Designing a minibinder against an actinomycete phosphopantetheine-binding protein

A serine at the start of a helix is the landmark of this site, with hydrophobic side chains nearby and charged ones around the edge. It belongs to the target, a phosphopantetheine-binding protein from Actinomycetes, or possibly one domain of it.

Target sequence: MDGTTSTAGNAGTDHNAGAGGTAGTAGPAPAPAPPTSADLRASVSAMIGTPPGEIAGDANLVLLGLGSLEMMRLVNRWRRQGLAIEFRDLAAEPTIDAWTERLASAGAKGSPGAKR

Starting design: SFRELIERLVRVVRRIRNDGELRRVIRRLRRILRSGDPEEELEKAIRYVFDVFRVVLRLVRRGRVDRRTRREIARIIQEFLREVRRASA

Predicted complex (target, then binder):
């Protein structure tokens, strides 16, 4: 006997009829959250060893020792998460602040409806 | 231009003695200077320029590269990145 009885939430009497974009794509998916500057600092810290609090938002990450392989892995990971990001654009301005803005913009493009 | 900046980087880096990893990355950059395919080679050039600086930083920590040479290389890399931004606009 498997003892797992946890039932996902609401027995679903709300609306099967949420047709629109979400009915074809299952229930409401949480909006994808692009990485925050804290997420970026943590990722870079893990790759180069600099503590996250010592990475200034405008510091050039290449000059801090972020190598090409590490940057490519970050870009590929974000692409797999659906963010419209190219290596060349991030490499041109390799700072936490620039990446935070670029990734937020890339997430907004995949999410229609938030803009006027 | 990208060619001029890569040539300057190679010239400054060649003053650093006796490191096999640095020599390998410089060899890759020189191959790019011969190729003539800027779109394909630009991404490779960016990757190799990053790797040059990563190796230079390791050599600085080991006392093999003085601070003046590190600053000179960093300036060239910053100019290179500005050109990448212009090409990406």
């Amino acid at each position: 006997m498997d003892g797992t009885t946890s039932t996902a939430g609401n027995a679903g009497t709300d609306h099967n009829a949420g047709a629109g974009g979400t009915a074809g794509t299952a229930g409401p998916a949480p909006a994808p959250a692009p990485p925050t500057s804290a997420d970026l600092r943590a990722s870079v810290s893990a790759m180069i060893g600099t503590p996250p609090g010592e990475i200034a938002g405008d510091a050039n990450l290449v000059l801090l020792g972020l190598g090409s392989l590490e940057m490519m892995r970050l870009v590929n990971r974000w692409r797999r998460q659906g963010l419209a990001i190219e290596f060349r654009d991030l490499a041109a301005e390799p700072t936490i602040d620039a990446w935070t803005e670029r990734l937020a913009s890339a997430g907004a493009k995949g999410s229609p409806g938030a803009k006027r | 231009s990208f060619r001029e900046l890569i040539e300057r980087l190679v010239r400054v880096v060649r003053r650093i003695r006796n490191d096999g990893e640095l020599r390998r990355v410089i060899r890759r950059l020189r191959r790019i200077l011969r190729s003539g395919d800027p779109e394909e080679e630009l991404e490779k050039a960016i990757r190799y320029v990053f790797d040059v600086f990563r190796v230079v930083l390791r050599l600085v920590r080991r006392g093999r590269v003085d601070r003046r040479t590190r600053r000179e290389i960093a300036r060239i890399i910053q100019e290179f990145l500005r050109e990448v931004r212009r090409a990406s606009a």

The 89-residue binder meets that serine, S68, with helix 3, while helix 4 lies against target L63, A92, E93 and P94. All structures and outcomes here are computed, and none has been tested in the laboratory. Each mutant is made from and compared with the working design, the best so far, and its changes are kept only where stated. Numbered positions always refer to the binder.

Problem. What follows from changing F to W at position 50 and R to L at position 85?

Solution. The modelled interaction gets far weaker. In helix 3, F50 sits among target V62, S68, M71 and A91, and in helix 4, R85 rests on target A92 and E93. The mutant cannot be placed reliably. Tryptophan may be too bulky, but either change could be responsible.

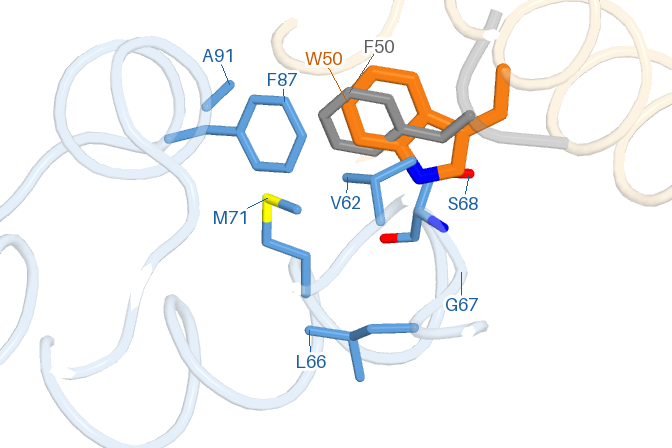
F (gray) to W (orange) at position 50, with target residues including V62, M71 and A91 in blue. Only one of the repeated predictions is pictured each time, with dashes for its possible hydrogen bonds; the text counts only contacts that most of the models share.

Problem. How does the binder fare with E to K at position 43 and F to D at position 50?

Solution. The predicted effect is strongly negative. E43, in helix 3, only grazes target F87 and R88, whereas F50 fills a largely hydrophobic hollow. No dependable arrangement emerges, though burying aspartate's charge there would plausibly be costly.

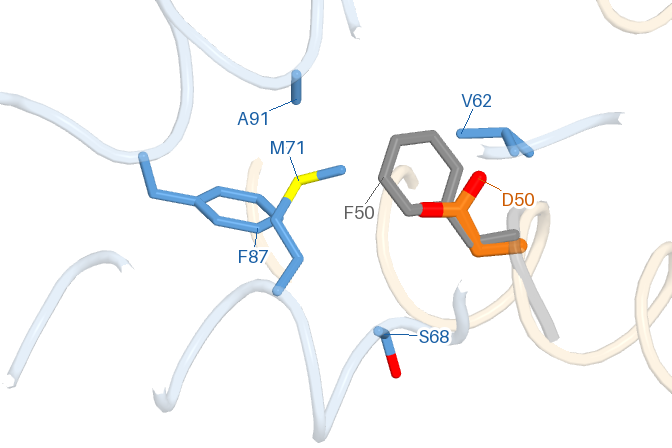
F to D at position 50, overlaid on the earlier pose beside target V62, M71 and F87.

Problem. What about E to F at position 43 with F to Y at position 53?

Solution. This mutant is expected to be a weaker binder. F43 and F50 gain contact with target F87, and Y53 keeps its predecessor's contact with target L63, which binder A74 loses. These contacts do not clearly explain the decline.

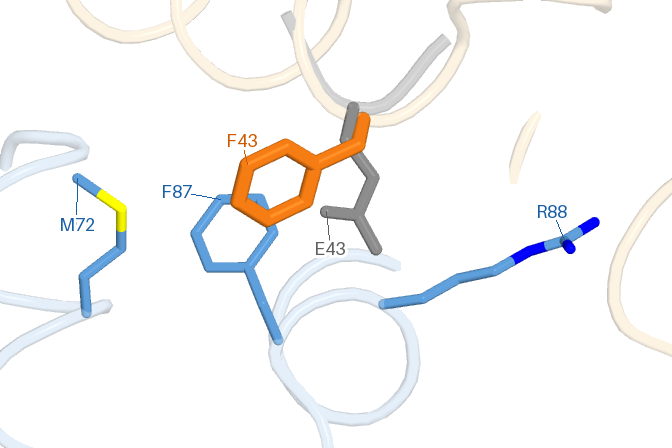
E to F at position 43, near target M72, F87 and R88.

Problem. Suppose the changes are E to A at position 43 and F to M at position 53. What happens?

Solution. Predicted binding is about the same. A43 makes no lasting contact, while flexible M53 reaches target V62 as well as L63. Binder L57 picks up target L64 and binder A74 leaves target L63, so gains and losses may cancel.

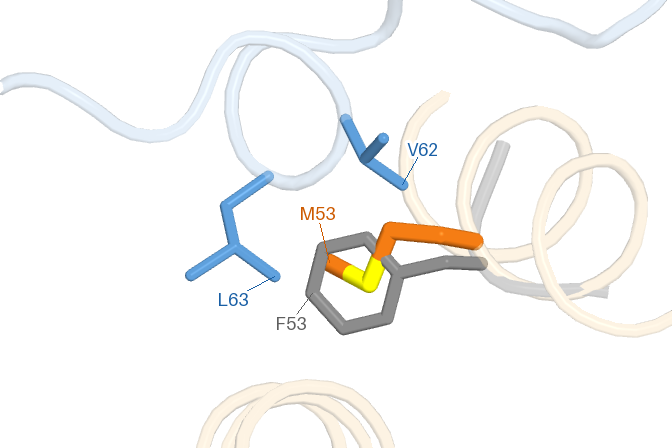
F to M at position 53, beside target V62 and L63.

Problem. In helix 4, what do A to D at position 74 and I to K at position 77 do?

Solution. They weaken the modelled interaction. K77 lies against target L63, which I77 only brushed, but positions 53, 74 and 78 all lose hold of it. Charged neighbours probably suit this leucine poorly.

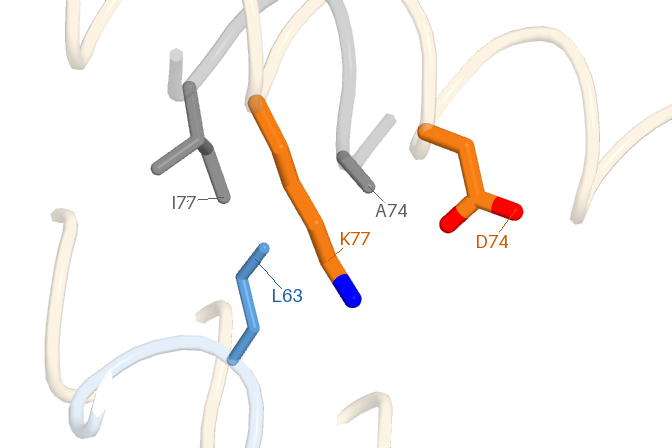
A to D at position 74 and I to K at position 77, around target L63.

Problem. What is the effect of L to E at position 42 with I to M at position 77?

Solution. A much weaker binder is expected. L42 leans on target R88 and I77 skims target L63, but the mutant's placement is uncertain. Glutamate might seem a natural partner for arginine, and the contacts leave the loss unexplained.

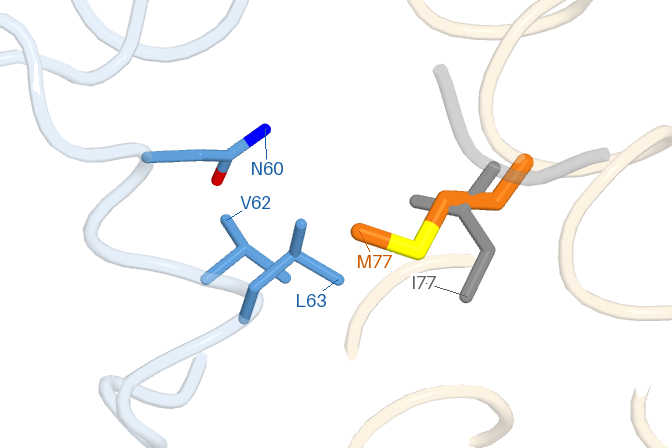
I to M at position 77, near target N60, V62 and L63.

Problem. How do I to V at position 77 and S to V at position 88 turn out?

Solution. The modelled interaction gets stronger, and both changes enter the working design. V77 only skims target V62 and L63. Binder V88 settles against target R88, which serine hardly reached, perhaps because valine suits arginine's hydrocarbon stem. Binder F50 also gains target F87, while A74 loses target L63. Neither change can be credited alone.

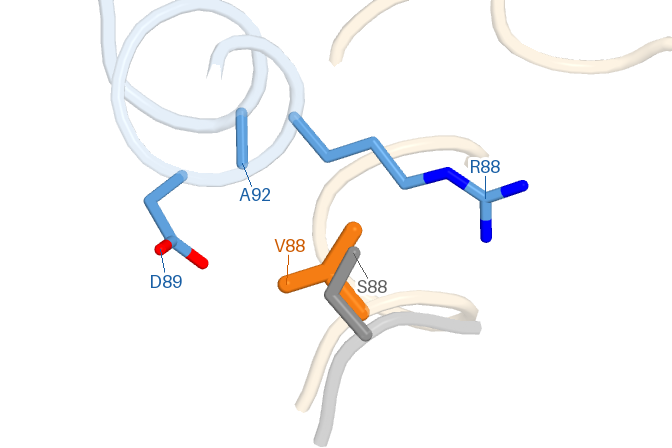
S to V at position 88, facing target R88, D89 and A92.

Problem. What comes of V to I at position 84 and V to Q at position 88?

Solution. The predicted effect is neutral. I84 touches target A92 as valine did. Binder Q88 stays against target R88 and adds a hydrogen bond to its backbone, which may merely replace a bond to water.

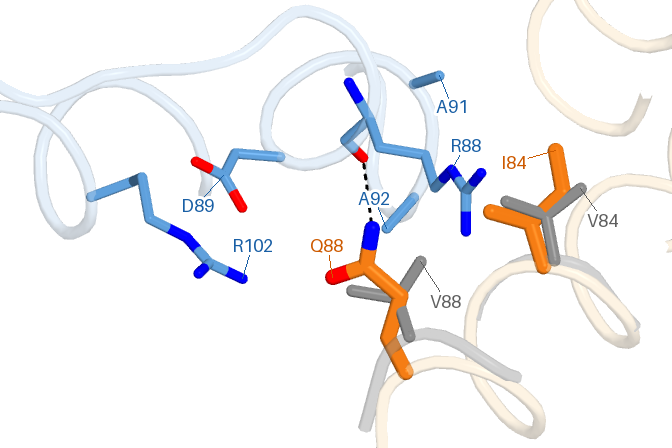
V to I at position 84 and V to Q at position 88, near target R88 and A92.

Problem. What happens with R to Y at both position 54 and position 85?

Solution. Predicted binding weakens sharply. R54 forms a salt bridge with target E70, as R85 does with target E93. The mutant has no trustworthy pose, possibly because uncharged tyrosine cannot replace those pairings.

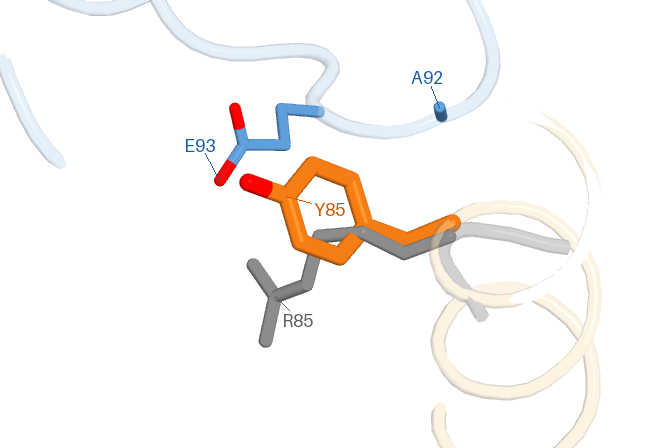
R to Y at position 85, overlaid on the earlier pose beside target A92 and E93.

Problem. How does helix 3 respond to E to R at position 43 and I to E at position 46?

Solution. The predicted effect is large and negative. In the working design, E43 forms a salt bridge with target R88, and I46 covers target F87. The new contacts are uncertain, but arginine would face a like charge and glutamate a nonpolar ring.

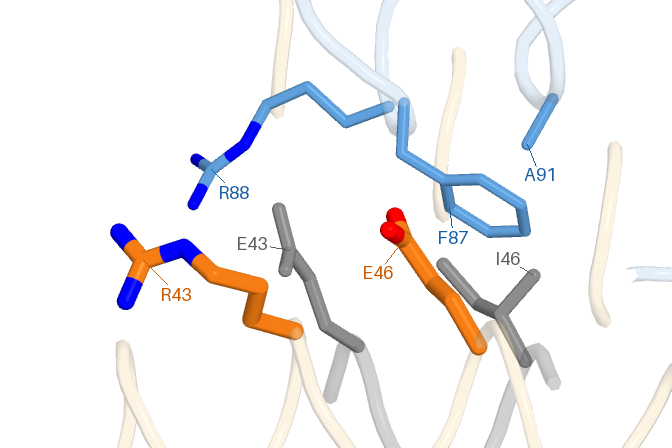
E to R at position 43 and I to E at position 46, near target F87 and R88.

Problem. What results from F to H at position 50 and F to L at position 53?

Solution. The mutant is expected to bind far more weakly. F50 nestles among target V62, M71, F87 and A91, and F53 covers target L63. No reliable pose remains. Polar histidine may suit the hollow badly, although L53 could also contribute.

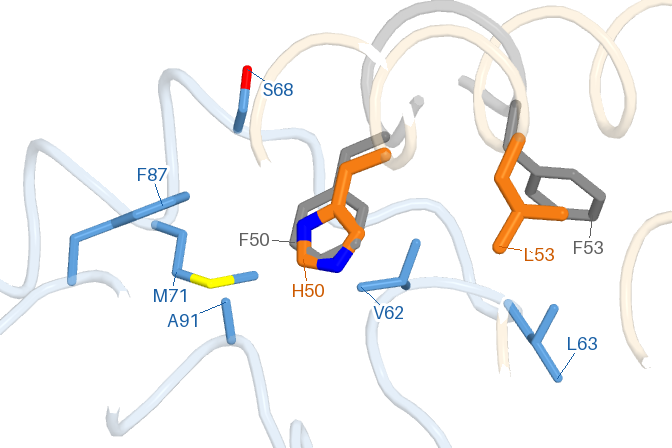
F to H at position 50 and F to L at position 53, with target V62, L63 and M71.

Problem. What do E to K at position 43 and R to K at position 47 bring?

Solution. The modelled interaction gets weaker. K43 still touches target F87 but gives up the salt bridge to target R88. R47 spanned target S68, M72 and F87, whereas K47 reaches only S68. Both charge reversal and reduced coverage are plausible causes.

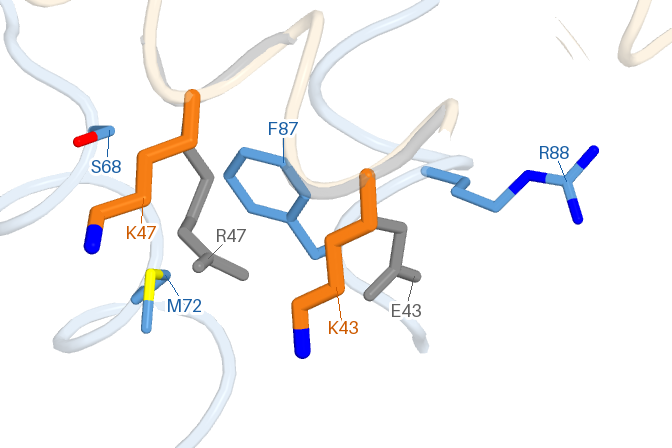
E to K at position 43 and R to K at position 47, with target S68, F87 and R88.

Problem. How does F to M at position 50 fare alongside R to Y at position 85?

Solution. A far weaker binder is predicted. F50's hydrophobic contacts and R85's salt bridge to target E93 give way to an uncertain pose. Y85 has now appeared in two steep declines, so methionine need not be at fault.

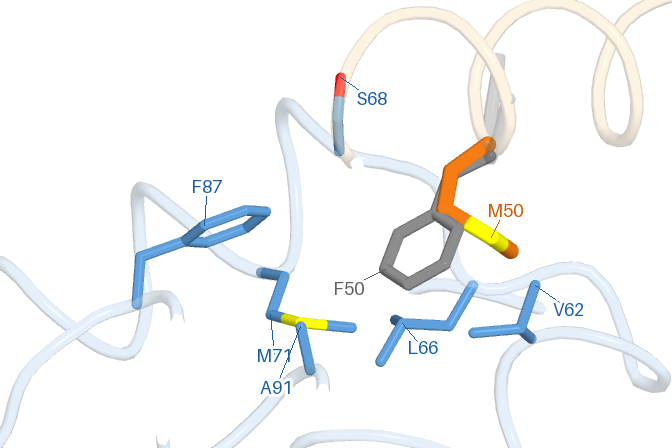
F to M at position 50, overlaid on the earlier pose among target V62, M71 and F87.

Problem. What follows from R to M at position 47 and Q to L at position 78?

Solution. The predicted effect is positive, and the working design takes both changes. M47 keeps target S68 and F87 while releasing M72. L78 meets target L63 as glutamine did. Binder R85 trades its salt bridge for a hydrogen bond to the backbone of target A92. Nonpolar side chains probably match target F87 and L63 better, though their separate shares are unknown.

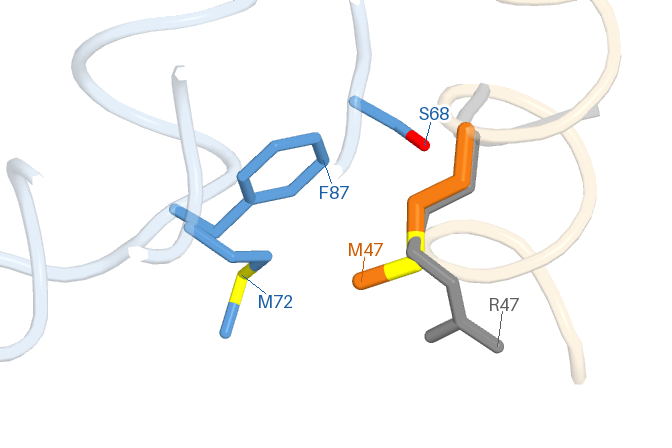
R to M at position 47, beside target S68, M72 and F87.

Problem. What about F to L at position 53 with V to I at position 84?

Solution. The modelled interaction becomes much weaker. Yet L53 adds target V62 to L63, and I84 adds target A91 to A92. Binder E43 loses its salt bridge with target R88, but the contacts hardly account for so large a drop.

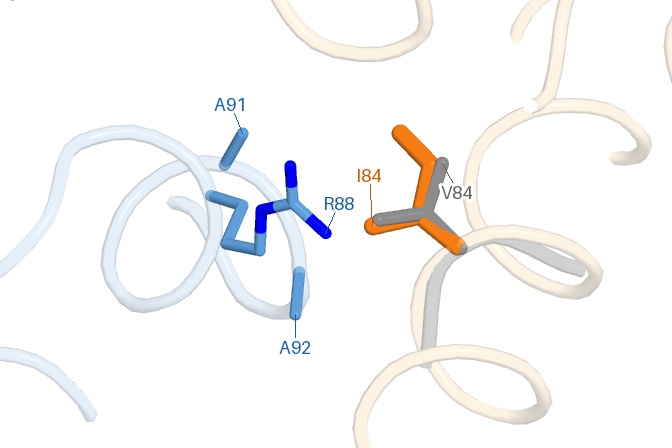
V to I at position 84, near target R88, A91 and A92.

Problem. What is the outcome of F to L at position 50 and D to S at position 66?

Solution. A stronger binder is expected, and this becomes the working design. L50 keeps target V62 and M71, gains S68, and leaves F87 and A91. Binder L81 shifts from target P94 to V62, and R85 returns from target A92's backbone to its salt bridge. Leucine may fit the hollow more comfortably. Position 66, in a loop, has no steady contact before or after, but could act indirectly.

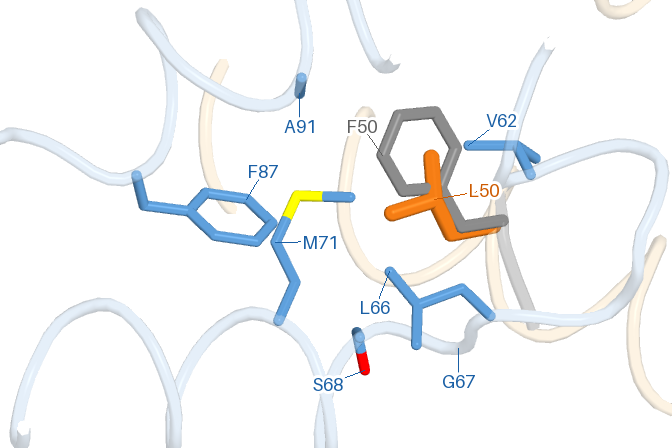
F to L at position 50, among target V62, S68 and M71.

Problem. How do L to I at position 50 and R to K at position 54 compare?

Solution. The modelled interaction holds level. I50 retains leucine's contacts and adds target G67, and binder F53 gains target V62. K54 forms a salt bridge with target E70, which R54 by now only grazes, yet this brings no overall gain.

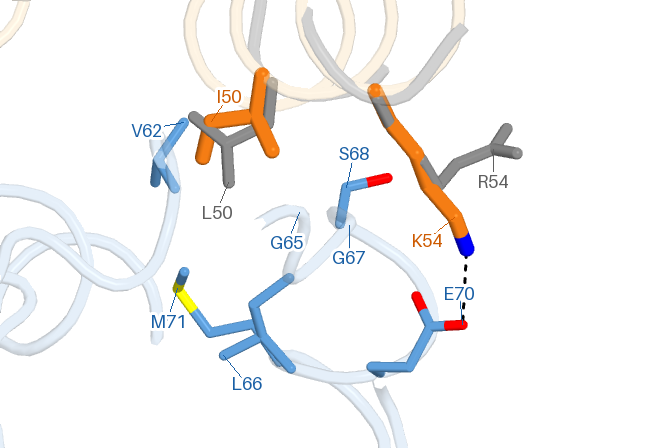
L to I at position 50 and R to K at position 54, with target G67, E70 and M71.

Problem. What happens with L to W at position 50 and L to M at position 78?

Solution. The predicted effect is heavily negative. W50 leaves target S68, spreads to L66, G67, A91 and P94, and hydrogen-bonds to target L66's backbone. M78 stays on target L63, but binder L81 loses target V62. The large ring may crowd its neighbours despite touching more of the target.

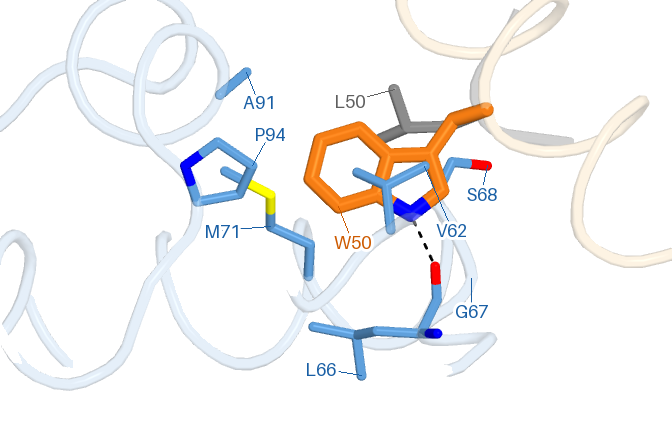
L to W at position 50, among target V62, L66, M71 and P94.

Problem. What do F to Q at position 53 and L to I at position 81 do?

Solution. Expected binding is essentially unchanged. Q53 keeps target L63, hydrogen-bonds to its backbone and adds V62, while I81 extends from target V62 to A92 and P94. Binder R54 gains target G65, and L50 loses target S68. Wider contact again brings no clear benefit.

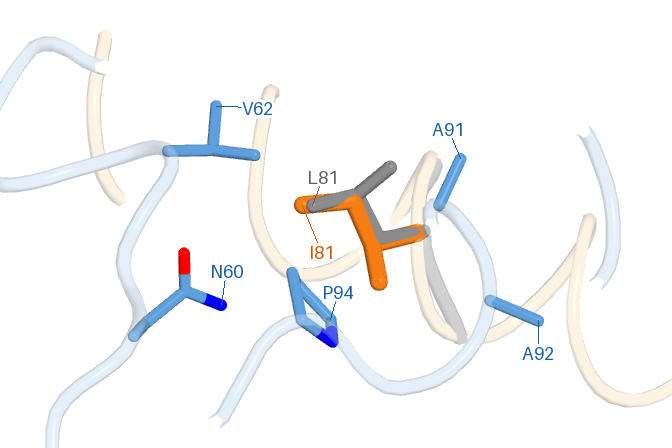
L to I at position 81, near target V62, A92 and P94.

The best design overall carries M47, L50, S66, V77, L78 and V88. It is expected to be a far stronger binder than the starting design, and its interface is modelled with confidence.

Final design: SFRELIERLVRVVRRIRNDGELRRVIRRLRRILRSGDPEEELEKAIMYVLDVFRVVLRLVRRGRVSRRTRREIARIVLEFLREVRRAVA

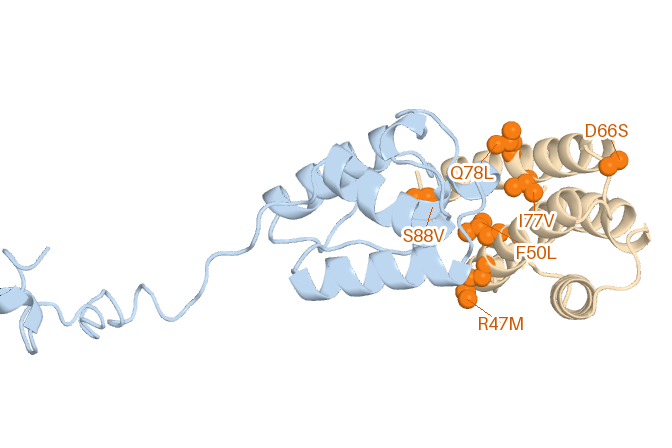
The final complex, with the target pale blue, the binder pale orange and side chains that differ from the start as orange spheres.

For this target, the predictions favor a medium-sized aliphatic side chain, leucine or isoleucine, at position 50 against target V62 and M71. Next to it, binder D51 hydrogen-bonds to the side chain and backbone of target S68, although no mutant tests its importance. Nonpolar I46 and M47 cover target F87, F53 and L78 cover target L63, and L81, V84 and V88 meet target V62, A92 and R88 respectively. At the edge, the favored charges are complementary, with E43 facing target R88 and R85 facing target E93.

The predictions disfavor tryptophan or polar residues at position 50, new charges beside target L63 or at positions 42 and 46, positive charge at position 43, and loss of arginine at position 85. Position 53 follows no simple rule, since mutants with methionine or glutamine hold level while those with leucine or tyrosine fall back. Because every mutant pairs two changes, these preferences are inferences, and they point to matching size and chemistry over simply adding contacts.